The target is Baculoviral IAP repeat-containing protein 3 from Elysia, possibly a single domain of it.

Target sequence: MASYESRLATFSHWPLDNIISREEVAQAGFFYTGDSDCTRCYCCGGGVRNWKREDNAWLEHARWFPCCALVQSTLSEELVDVVREMRKNNQKITTDSVNHELTRTQAKQNKDDQMDEMDTSRD

Starting minibinder sequence: NPPRRVRIVAQDARGETEEYELTERQYELFRRSLTRNLLANAGVGEPYDGVVRVYGEDGELIEVYRLSEASYKFARFLIYLIKLLNAMQ

Predicted structure:
């Protein structure tokens, strides 16, 4: 399960494609167990289930399993420490929270306020 | 000398764009983590759904990342964490 392709293949009947994409969950190191929405990291064995629409897979991985070698090598200790501090402060952290904090035009909403120079589409 | 900065312009598959300013050190964190994720999850034939462009202080284009939807979401997560790290110091 160390290869992305092998992990992605476990999601052939993933029940939550309209909630959180199999690509995002697999990219964060998880494979699907085949049971309900239960996933596990190939590196640390940590399990995550009850995925919600606003979840961020890497955030959940780092939030619950900060000592995972994959998490540590990918984010580094500095950014894992940020996730630890967020948990200590009981901050609600979701994909929606991340989008809102970064921009007011977040992914869930197409805003008329976008400027023309930000409307350059490619590939 | 003030710290050098980079400007990041992120554009998703729908054409929505966002701009961020990072110091050179903040960009090092971003680049290192993003690159590790891309190498760990390299897939031949995956669609690119987003683009992140990096500009120097004089406006020159330094780097371009063509990202899948999942990798684009990860890139935005990194910027969020980097901004929080800065606020916590």
């Amino acid at each position: 399960m160390a290869s992305y392709e092998s992990r992605l293949a476990t999601f052939s009947h993933w029940p939550l494609d309209n909630i959180i994409s199999r690509e995002e969950v697999a990219q964060a190191g998880f494979f699907y167990t085949g049971d309900s929405d239960c996933t596990r990291c190939y590196c640390c064995g940590g399990g995550v289930r009850n995925w919600k629409r606003e979840d961020n897979a890497w955030l959940e991985h780092a939030r619950w399993f900060p000592c995972c070698a994959l998490v540590q090598s990918t984010l580094s200790e500095e950014l894992v420490d940020v996730v630890r501090e967020m948990r200590k402060n009981n901050q609600k952290i979701t994909t929606d929270s991340v989008n809102h904090e970064l921009t007011r035009t977040q992914a869930k909403q197409n805003k008329d306020d976008q400027m023309d120079e930000m409307d350059t589409s490619r590939d | 000398n003030p710290p050098r900065r980079v400007r990041i312009v992120a554009q998703d598959a729908r054409g929505e764009t966002e701009e961020y300013e990072l110091t050179e050190r903040q960009y090092e964190l971003f680049r290192r983590s993003l690159t590790r994720n891309l190498l760990a999850n390299a897939g031949v034939g995956e669609p690119y759904d987003g683009v992140v462009r990096v500009y120097g202080e004089d406006g020159e284009l330094i780097e371009v990342y063509r990202l899948s939807e999942a990798s684009y979401k990860f890139a935005r997560f990194l910027i969020y964490l980097i901004k929080l790290l800065n606020a916590m110091q």

All structures and binding outcomes here are computed, not measured.

## Design 1: L29Q/N41S

Both edits fall in the binder's first helix. Leu29 rests against target Glu78, while Asn41 contacts target Tyr4 and Gln27 and hydrogen-bonds to Arg7 and the Gln27 backbone.

This variant is predicted to bind far worse than the starting design. No reliable bound structure emerges. Serine may be too short to reproduce the asparagine's hydrogen bonds, but Gln29 could also be responsible.

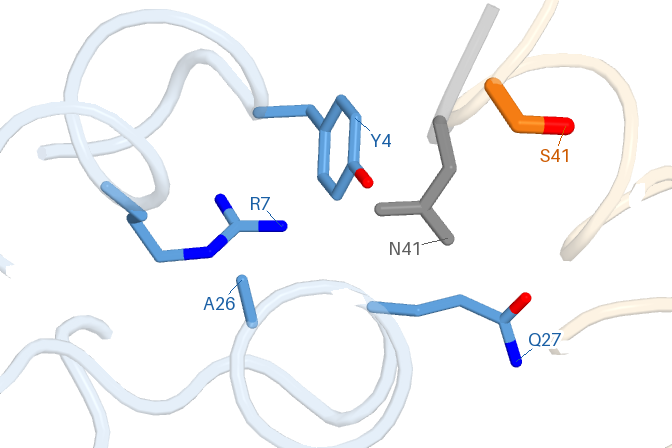
N41S laid onto the starting pose by target Tyr4, Arg7, Ala26 and Gln27, with the old side chain gray, the new one orange and target residues blue. These views use one predicted model apiece and draw its polar contacts as dashes; the description keeps to bonds found in a majority of the models.

## Design 2: G15K/E18I

Binder Gly15 and Glu18 lie in the second strand, and neither has a lasting contact with the target.

Predicted affinity roughly matches the running best, still the starting design. The pose shifts and binder Leu85 meets target Glu78, but the new side chains also stay off the interface, which probably explains the indifference. Neither edit is kept.

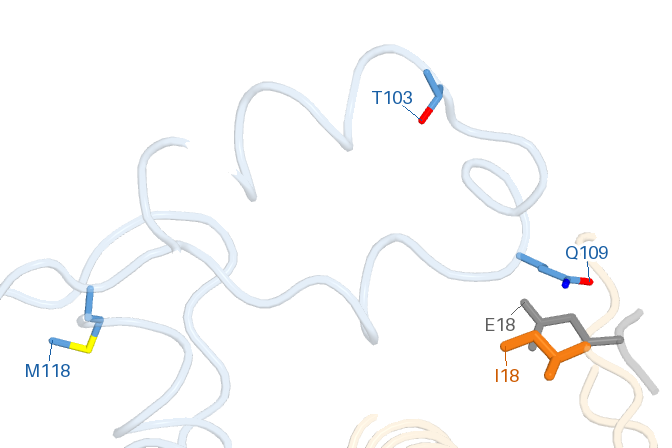
E18I with target Thr103, Gln109 and Met118.

## Design 3: N37Y

Binder Asn37, in the first helix, sits against target Gln27.

With N37Y, modelled binding gets worse. Tyr37 hydrogen-bonds to Gln27 and reaches target Trp58, but the pose moves and binder Ala70 loses target Glu23. The rigid ring may fit only by displacing the binder, so added contacts need not help.

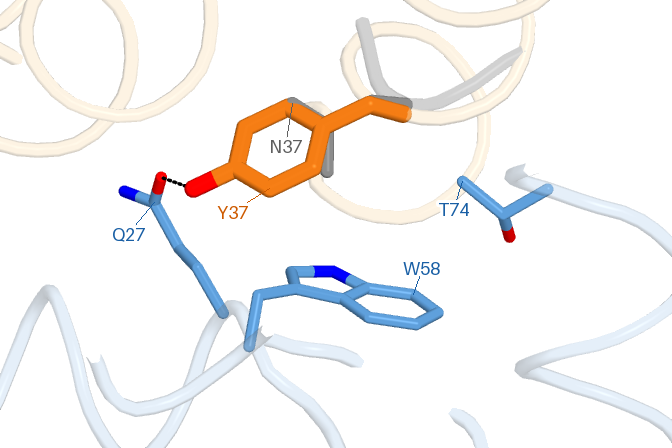
N37Y with target Gln27, Trp58 and Thr74.

## Design 4: E16W/F74A

Binder Glu16, in the second strand, makes no persistent target contact. Phe74, in the second helix, nestles against target Trp58 and Leu75.

The variant is expected to bind far worse, and its placement on the target is uncertain. Removing the phenyl ring plausibly leaves a hole in a hydrophobic patch, though an effect of Trp16 cannot be excluded.

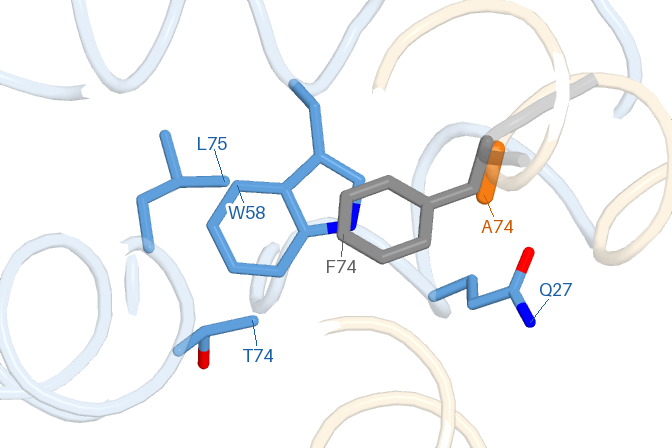
F74A with target Gln27, Trp58, Thr74 and Leu75.

## Design 5: N41S/S71Y

Binder Asn41 touches target Tyr4 and hydrogen-bonds to Arg7 and the Gln27 backbone. Ser71, in the second helix, also hydrogen-bonds to Gln27.

Computed affinity falls relative to the running best. In a shifted pose, Ser41 retains only Tyr4, Tyr71 leans on Gln27 without a hydrogen bond, and binder Asn37 reaches target Trp58. Loss of the polar network is a likely cause, although the two edits cannot be separated.

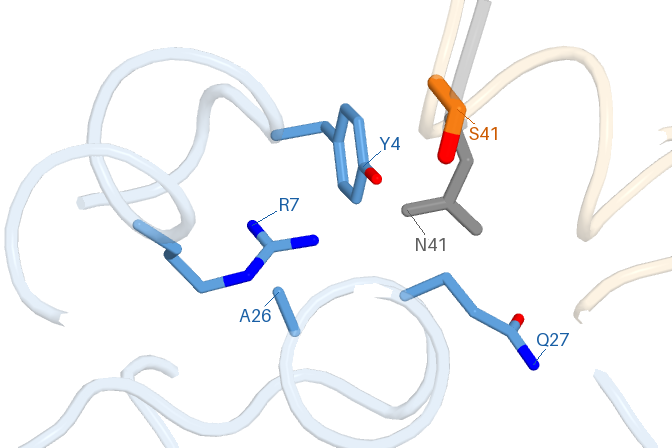
N41S with target Tyr4, Arg7, Ala26 and Gln27.

## Design 6: L78Y

Binder Leu78, in the second helix, only grazes target Leu75 and Leu79.

Here, predicted binding gets far worse, with no dependable docking arrangement. Such light contacts do not explain the size of the loss. Tyrosine's bulk or hydroxyl may disturb the interface or the binder's own packing.

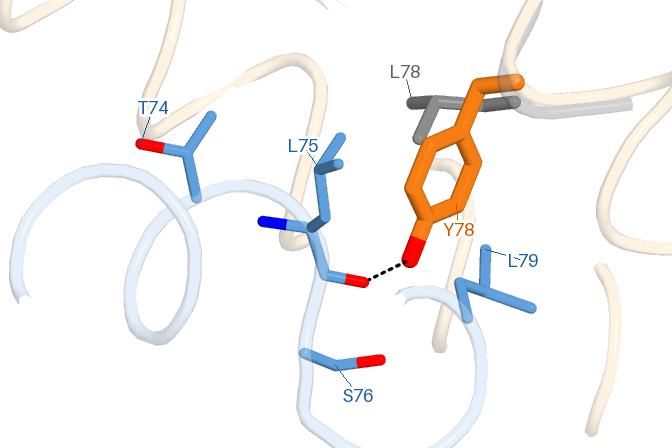
L78Y with target Thr74, Leu75, Ser76 and Leu79.

## Design 7: N37M

The residue replaced is again binder Asn37, whose partner is target Gln27.

The N37M variant is predicted to bind better and becomes the running best. Met37 contacts target Gln27, Trp58 and Thr74. The pose adjusts, and binder Ser33 gives up its hydrogen bond to the target's Leu75 backbone. A flexible, nonpolar chain can probably mold itself against Trp58 more easily than the tyrosine ring.

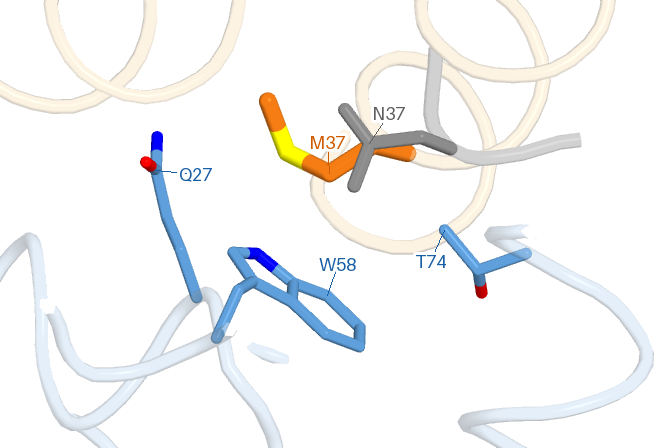
N37M with target Gln27, Trp58 and Thr74.

## Design 8: F74W/R76N

Both edits are in the binder's second helix. Phe74 lies against target Trp58 and Leu75, while Arg76 now just brushes Val98 and Asn99.

Modelled affinity drops far below the running best. Trp74 keeps both partners and adds target Thr74, and Asn76 skims target Asn56. The pose shifts: despite some new contacts, binder Ser33, Arg36 and Asn41 lose hydrogen bonds to the target backbone at Thr74, Ser73 and Gln27, respectively. With the alanine result, this suggests a site sized for phenylalanine, but neither edit at position 74 is tested alone.

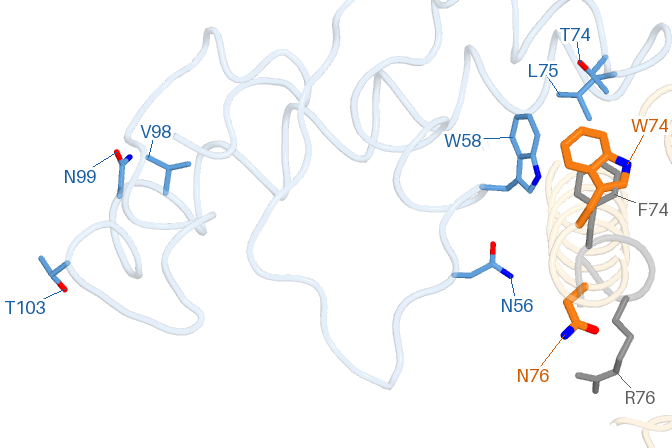
F74W/R76N with target Asn56, Trp58, Thr74, Leu75, Val98, Asn99 and Thr103.

## Design 9: E46L/L85K

Binder Glu46, in a loop, contacts target Tyr4 in the starting design but has no stable partner in the running best. Leu85, late in the second helix, touches target Val82.

With E46L/L85K, computed binding gets better, and both edits join N37M in the running best. Leu46 stays clear of the target. Lys85 holds on to Val82 and forms a salt bridge with target Glu78, while binder Leu29 and Phe77 pick up Glu78 and Leu75, respectively. Lysine seems suited to this mixed surface, offering a hydrocarbon stem to valine and a positive tip to glutamate, though Leu46 may share the credit.

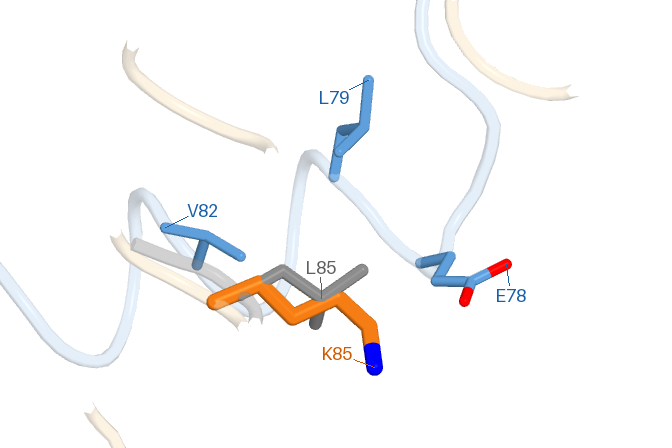
L85K with target Glu78, Leu79 and Val82.

## Design 10: M37R

Binder Met37 fits among target Gln27, Trp58 and Thr74.

The arginine variant is predicted to bind far worse, and it yields no trustworthy complex. Arginine is flexible too, but its large charged head is probably costly to bury beside Trp58. Met37 stays.

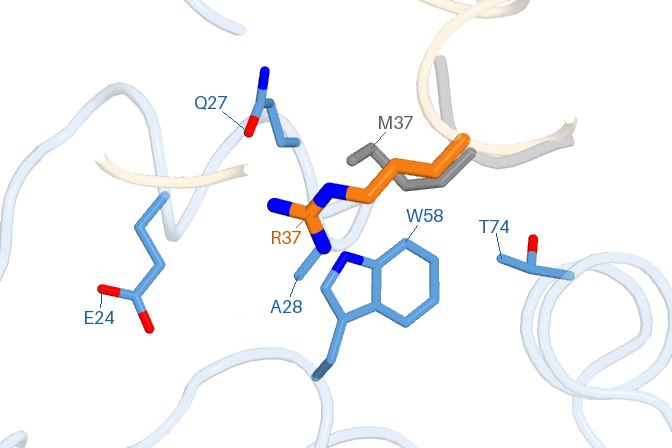
M37R laid onto the running best's pose by target Glu24, Gln27, Ala28, Trp58 and Thr74.

## Design 11: S33N

Binder Ser33, in the first helix, hydrogen-bonds to the backbone of target Thr74.

Predicted affinity decreases against the running best. Asn33 bonds to the target's Leu75 backbone instead and presses against that residue, while binder Leu29 gains target Leu79. The shorter serine may simply have better geometry for this close approach to the backbone.

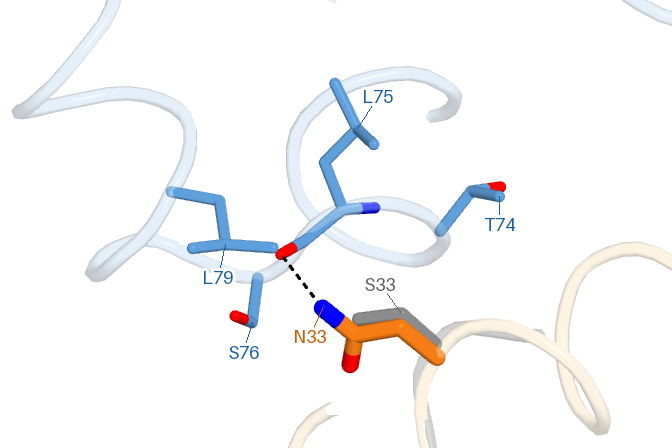
S33N with target Thr74, Leu75, Ser76 and Leu79.

## Design 12: F77W/L81V

On the binder's second helix, Phe77 covers target Asn56, Trp58, Leu59 and Leu75. Leu81, a turn along, meets target Leu79, Val82 and Val83.

Modelled binding stays about where it was, and the pair is not kept. Trp77 extends to Val83, the residue that the smaller Val81 lets go. Elsewhere, binder Arg36 gains target Thr74 and binder Lys73 loses its packing against Asn56. The larger and smaller side chains may offset each other on a shared hydrophobic surface.

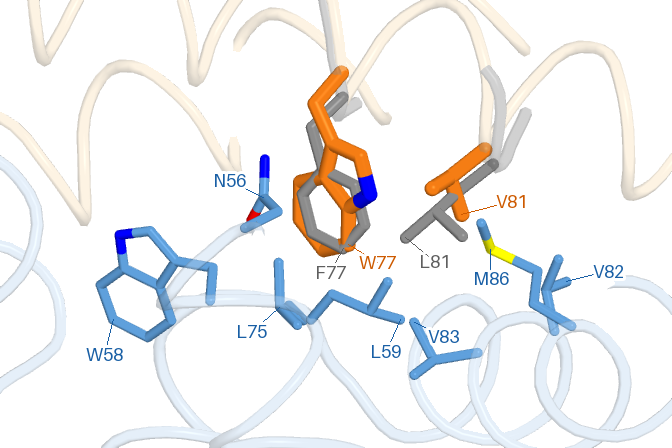
F77W/L81V with target Asn56, Trp58, Leu59, Leu75, Val82, Val83 and Met86.

## Design 13: S71D/Y80F

Binder Ser71 hydrogen-bonds to target Gln27. Tyr80, further along the second helix, lies on target Val98 and Leu102.

This variant is expected to bind worse. Asp71 preserves the hydrogen bond, Phe80 adds target Met86 and Glu101, and binder Glu19 and Tyr20 reach target Gln106, although binder Arg32 loses a hydrogen bond to target Ser76. These contacts give no clear explanation. Aspartate's charge may be unwelcome near target Glu23 and Glu24, but either edit could be the cause.

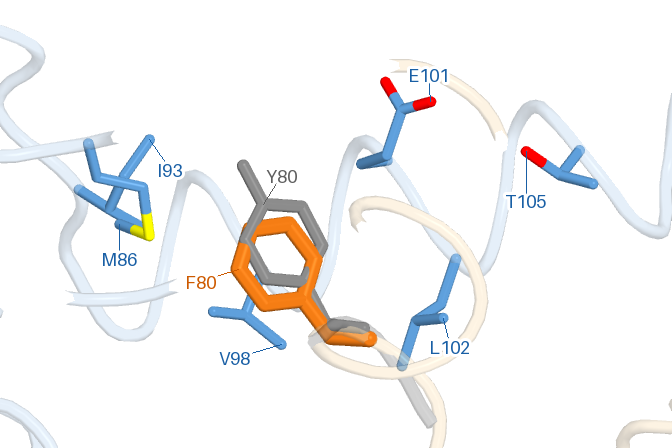
Y80F with target Met86, Ile93, Val98, Glu101, Leu102 and Thr105.

## Design 14: F77L/Y80I

Two binder aromatics become aliphatic. Phe77 contacts target Asn56, Trp58, Leu59 and Leu75, and Tyr80 contacts Val98 and Leu102.

Computed affinity rises above the running best, so both edits are carried forward. Leu77 loses Leu75, and Ile80 keeps only Val98. In the shifted pose, binder Leu29 gains target Leu79 and the Ser71 backbone hydrogen-bonds to target Gln27. Binder Arg25 loses a salt bridge to Glu78, and Leu81 and Leu84 leave Val82. The smaller pair may let the helix seat more comfortably. Since tryptophan is tolerated at 77 alongside Val81, the combination probably matters more than size at one position.

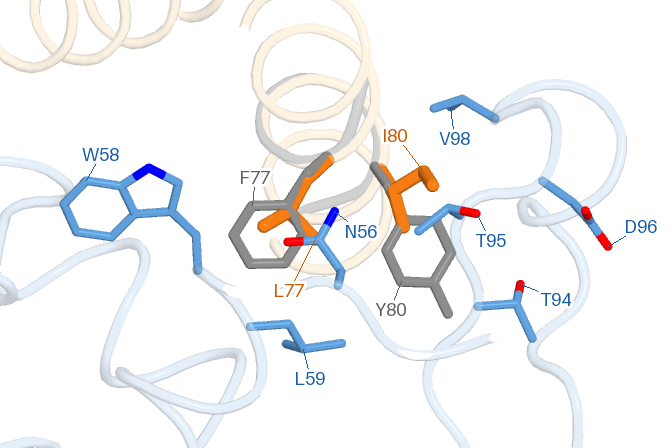
F77L/Y80I with target Asn56, Trp58, Leu59, Thr94, Thr95, Asp96 and Val98.

## Design 15: G50H/A70V

Binder Gly50, in the third strand, has no regular target contact. Ala70, early in the second helix, sits against target Glu23 and Glu24.

With this pair, predicted binding gets far worse. His50 remains off the interface, while Val70 also touches target Gln27. The pose moves, bringing binder Leu46 to Glu23 and restoring the Arg25 salt bridge, but binder Ser71 stops hydrogen-bonding to Gln27. Crowding by valine is a plausible cause, though this pair does not isolate it.

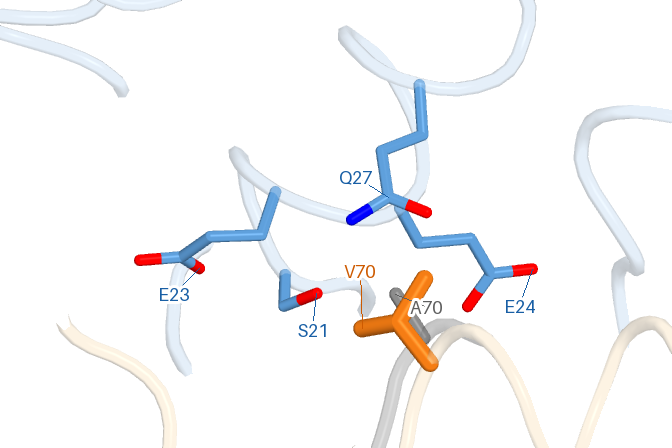
A70V with target Ser21, Glu23, Glu24 and Gln27.

## Design 16: A70V

Binder Ala70, the neighbor of target Glu23 and Glu24, now changes alone.

The A70V variant is predicted to bind far worse, so the loss does not require G50H. Val70 again reaches Gln27 and the pose shifts. Binder Ser71 loses its side-chain and backbone hydrogen bonds to Gln27, and Asn41 leaves target Tyr4. The branched side chain likely acts as a wedge where only a methyl fits.

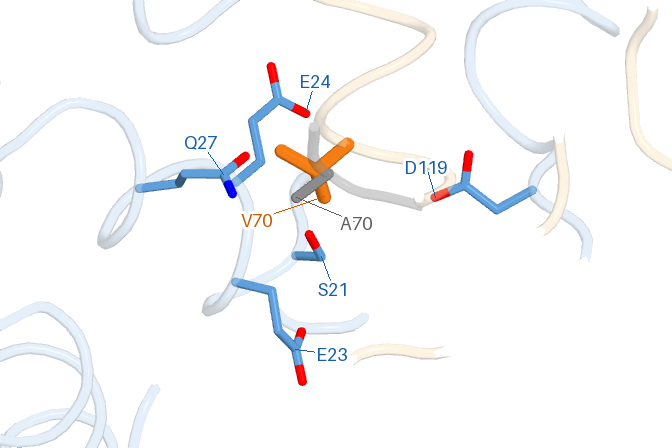
A70V with target Ser21, Glu23, Glu24, Gln27 and Asp119.

## Design 17: A70V/S71E

Binder Ala70 abuts target Glu23 and Glu24, and Ser71 hydrogen-bonds to Gln27 through both side chain and backbone.

Modelled affinity is far lower than for the running best. Val70 again meets Gln27, which Glu71 scarcely reaches. As the pose shifts, binder Leu29, Met37 and Asn41 lose target Leu79, Thr74 and Tyr4, respectively. The longer glutamate does not rescue the apparent crowding, and any cost of its own is masked by valine's.

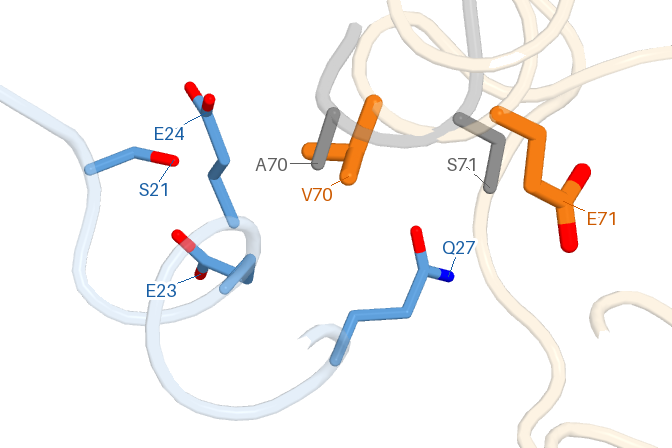
A70V/S71E with target Ser21, Glu23, Glu24 and Gln27.

## The final design

The best overall is design 14, carrying N37M/E46L/F77L/Y80I/L85K. It is predicted to bind far better than the starting design, with a confidently modelled interface.

Final sequence: NPPRRVRIVAQDARGETEEYELTERQYELFRRSLTRMLLANAGVGLPYDGVVRVYGEDGELIEVYRLSEASYKFARLLIILIKLKNAMQ

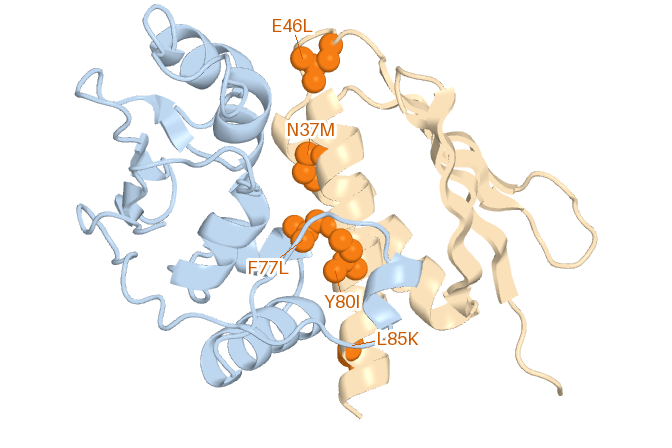
The final complex, with the target pale blue, the binder pale orange and side chains that differ from the start as orange spheres.

## What this target wants

The predictions favor two binder helices that cover the hydrophobic surface around target Trp58, Leu59, Leu75 and Leu79. Binder position 37 does best with flexible, nonpolar methionine, and 74 appears to suit phenylalanine. Leu77 and Ile80 are favored as a pair, with Leu81 continuing the nonpolar face. Lys85, introduced with Leu46, suits target Glu78 and Val82, although its salt bridge is not retained in the final model.

Around that surface, the predictions favor compact polar side chains: binder Ser33 for the target's Thr74 backbone, Asn41 for Arg7 and Gln27, and Ser71 for Gln27. The evidence at 41 and 71 comes only from paired edits. Binder Arg36, bonded to the Ser73 backbone, and Lys73, paired with Glu24, are left unedited. Position 70 favors alanine, tight against Glu23 and Glu24.

The clearest edits to avoid are valine at 70, tyrosine at 78, arginine or tyrosine at 37, and asparagine at 33. Throughout, the predictions favor side chains that let both helices seat well over those that merely touch more of the target.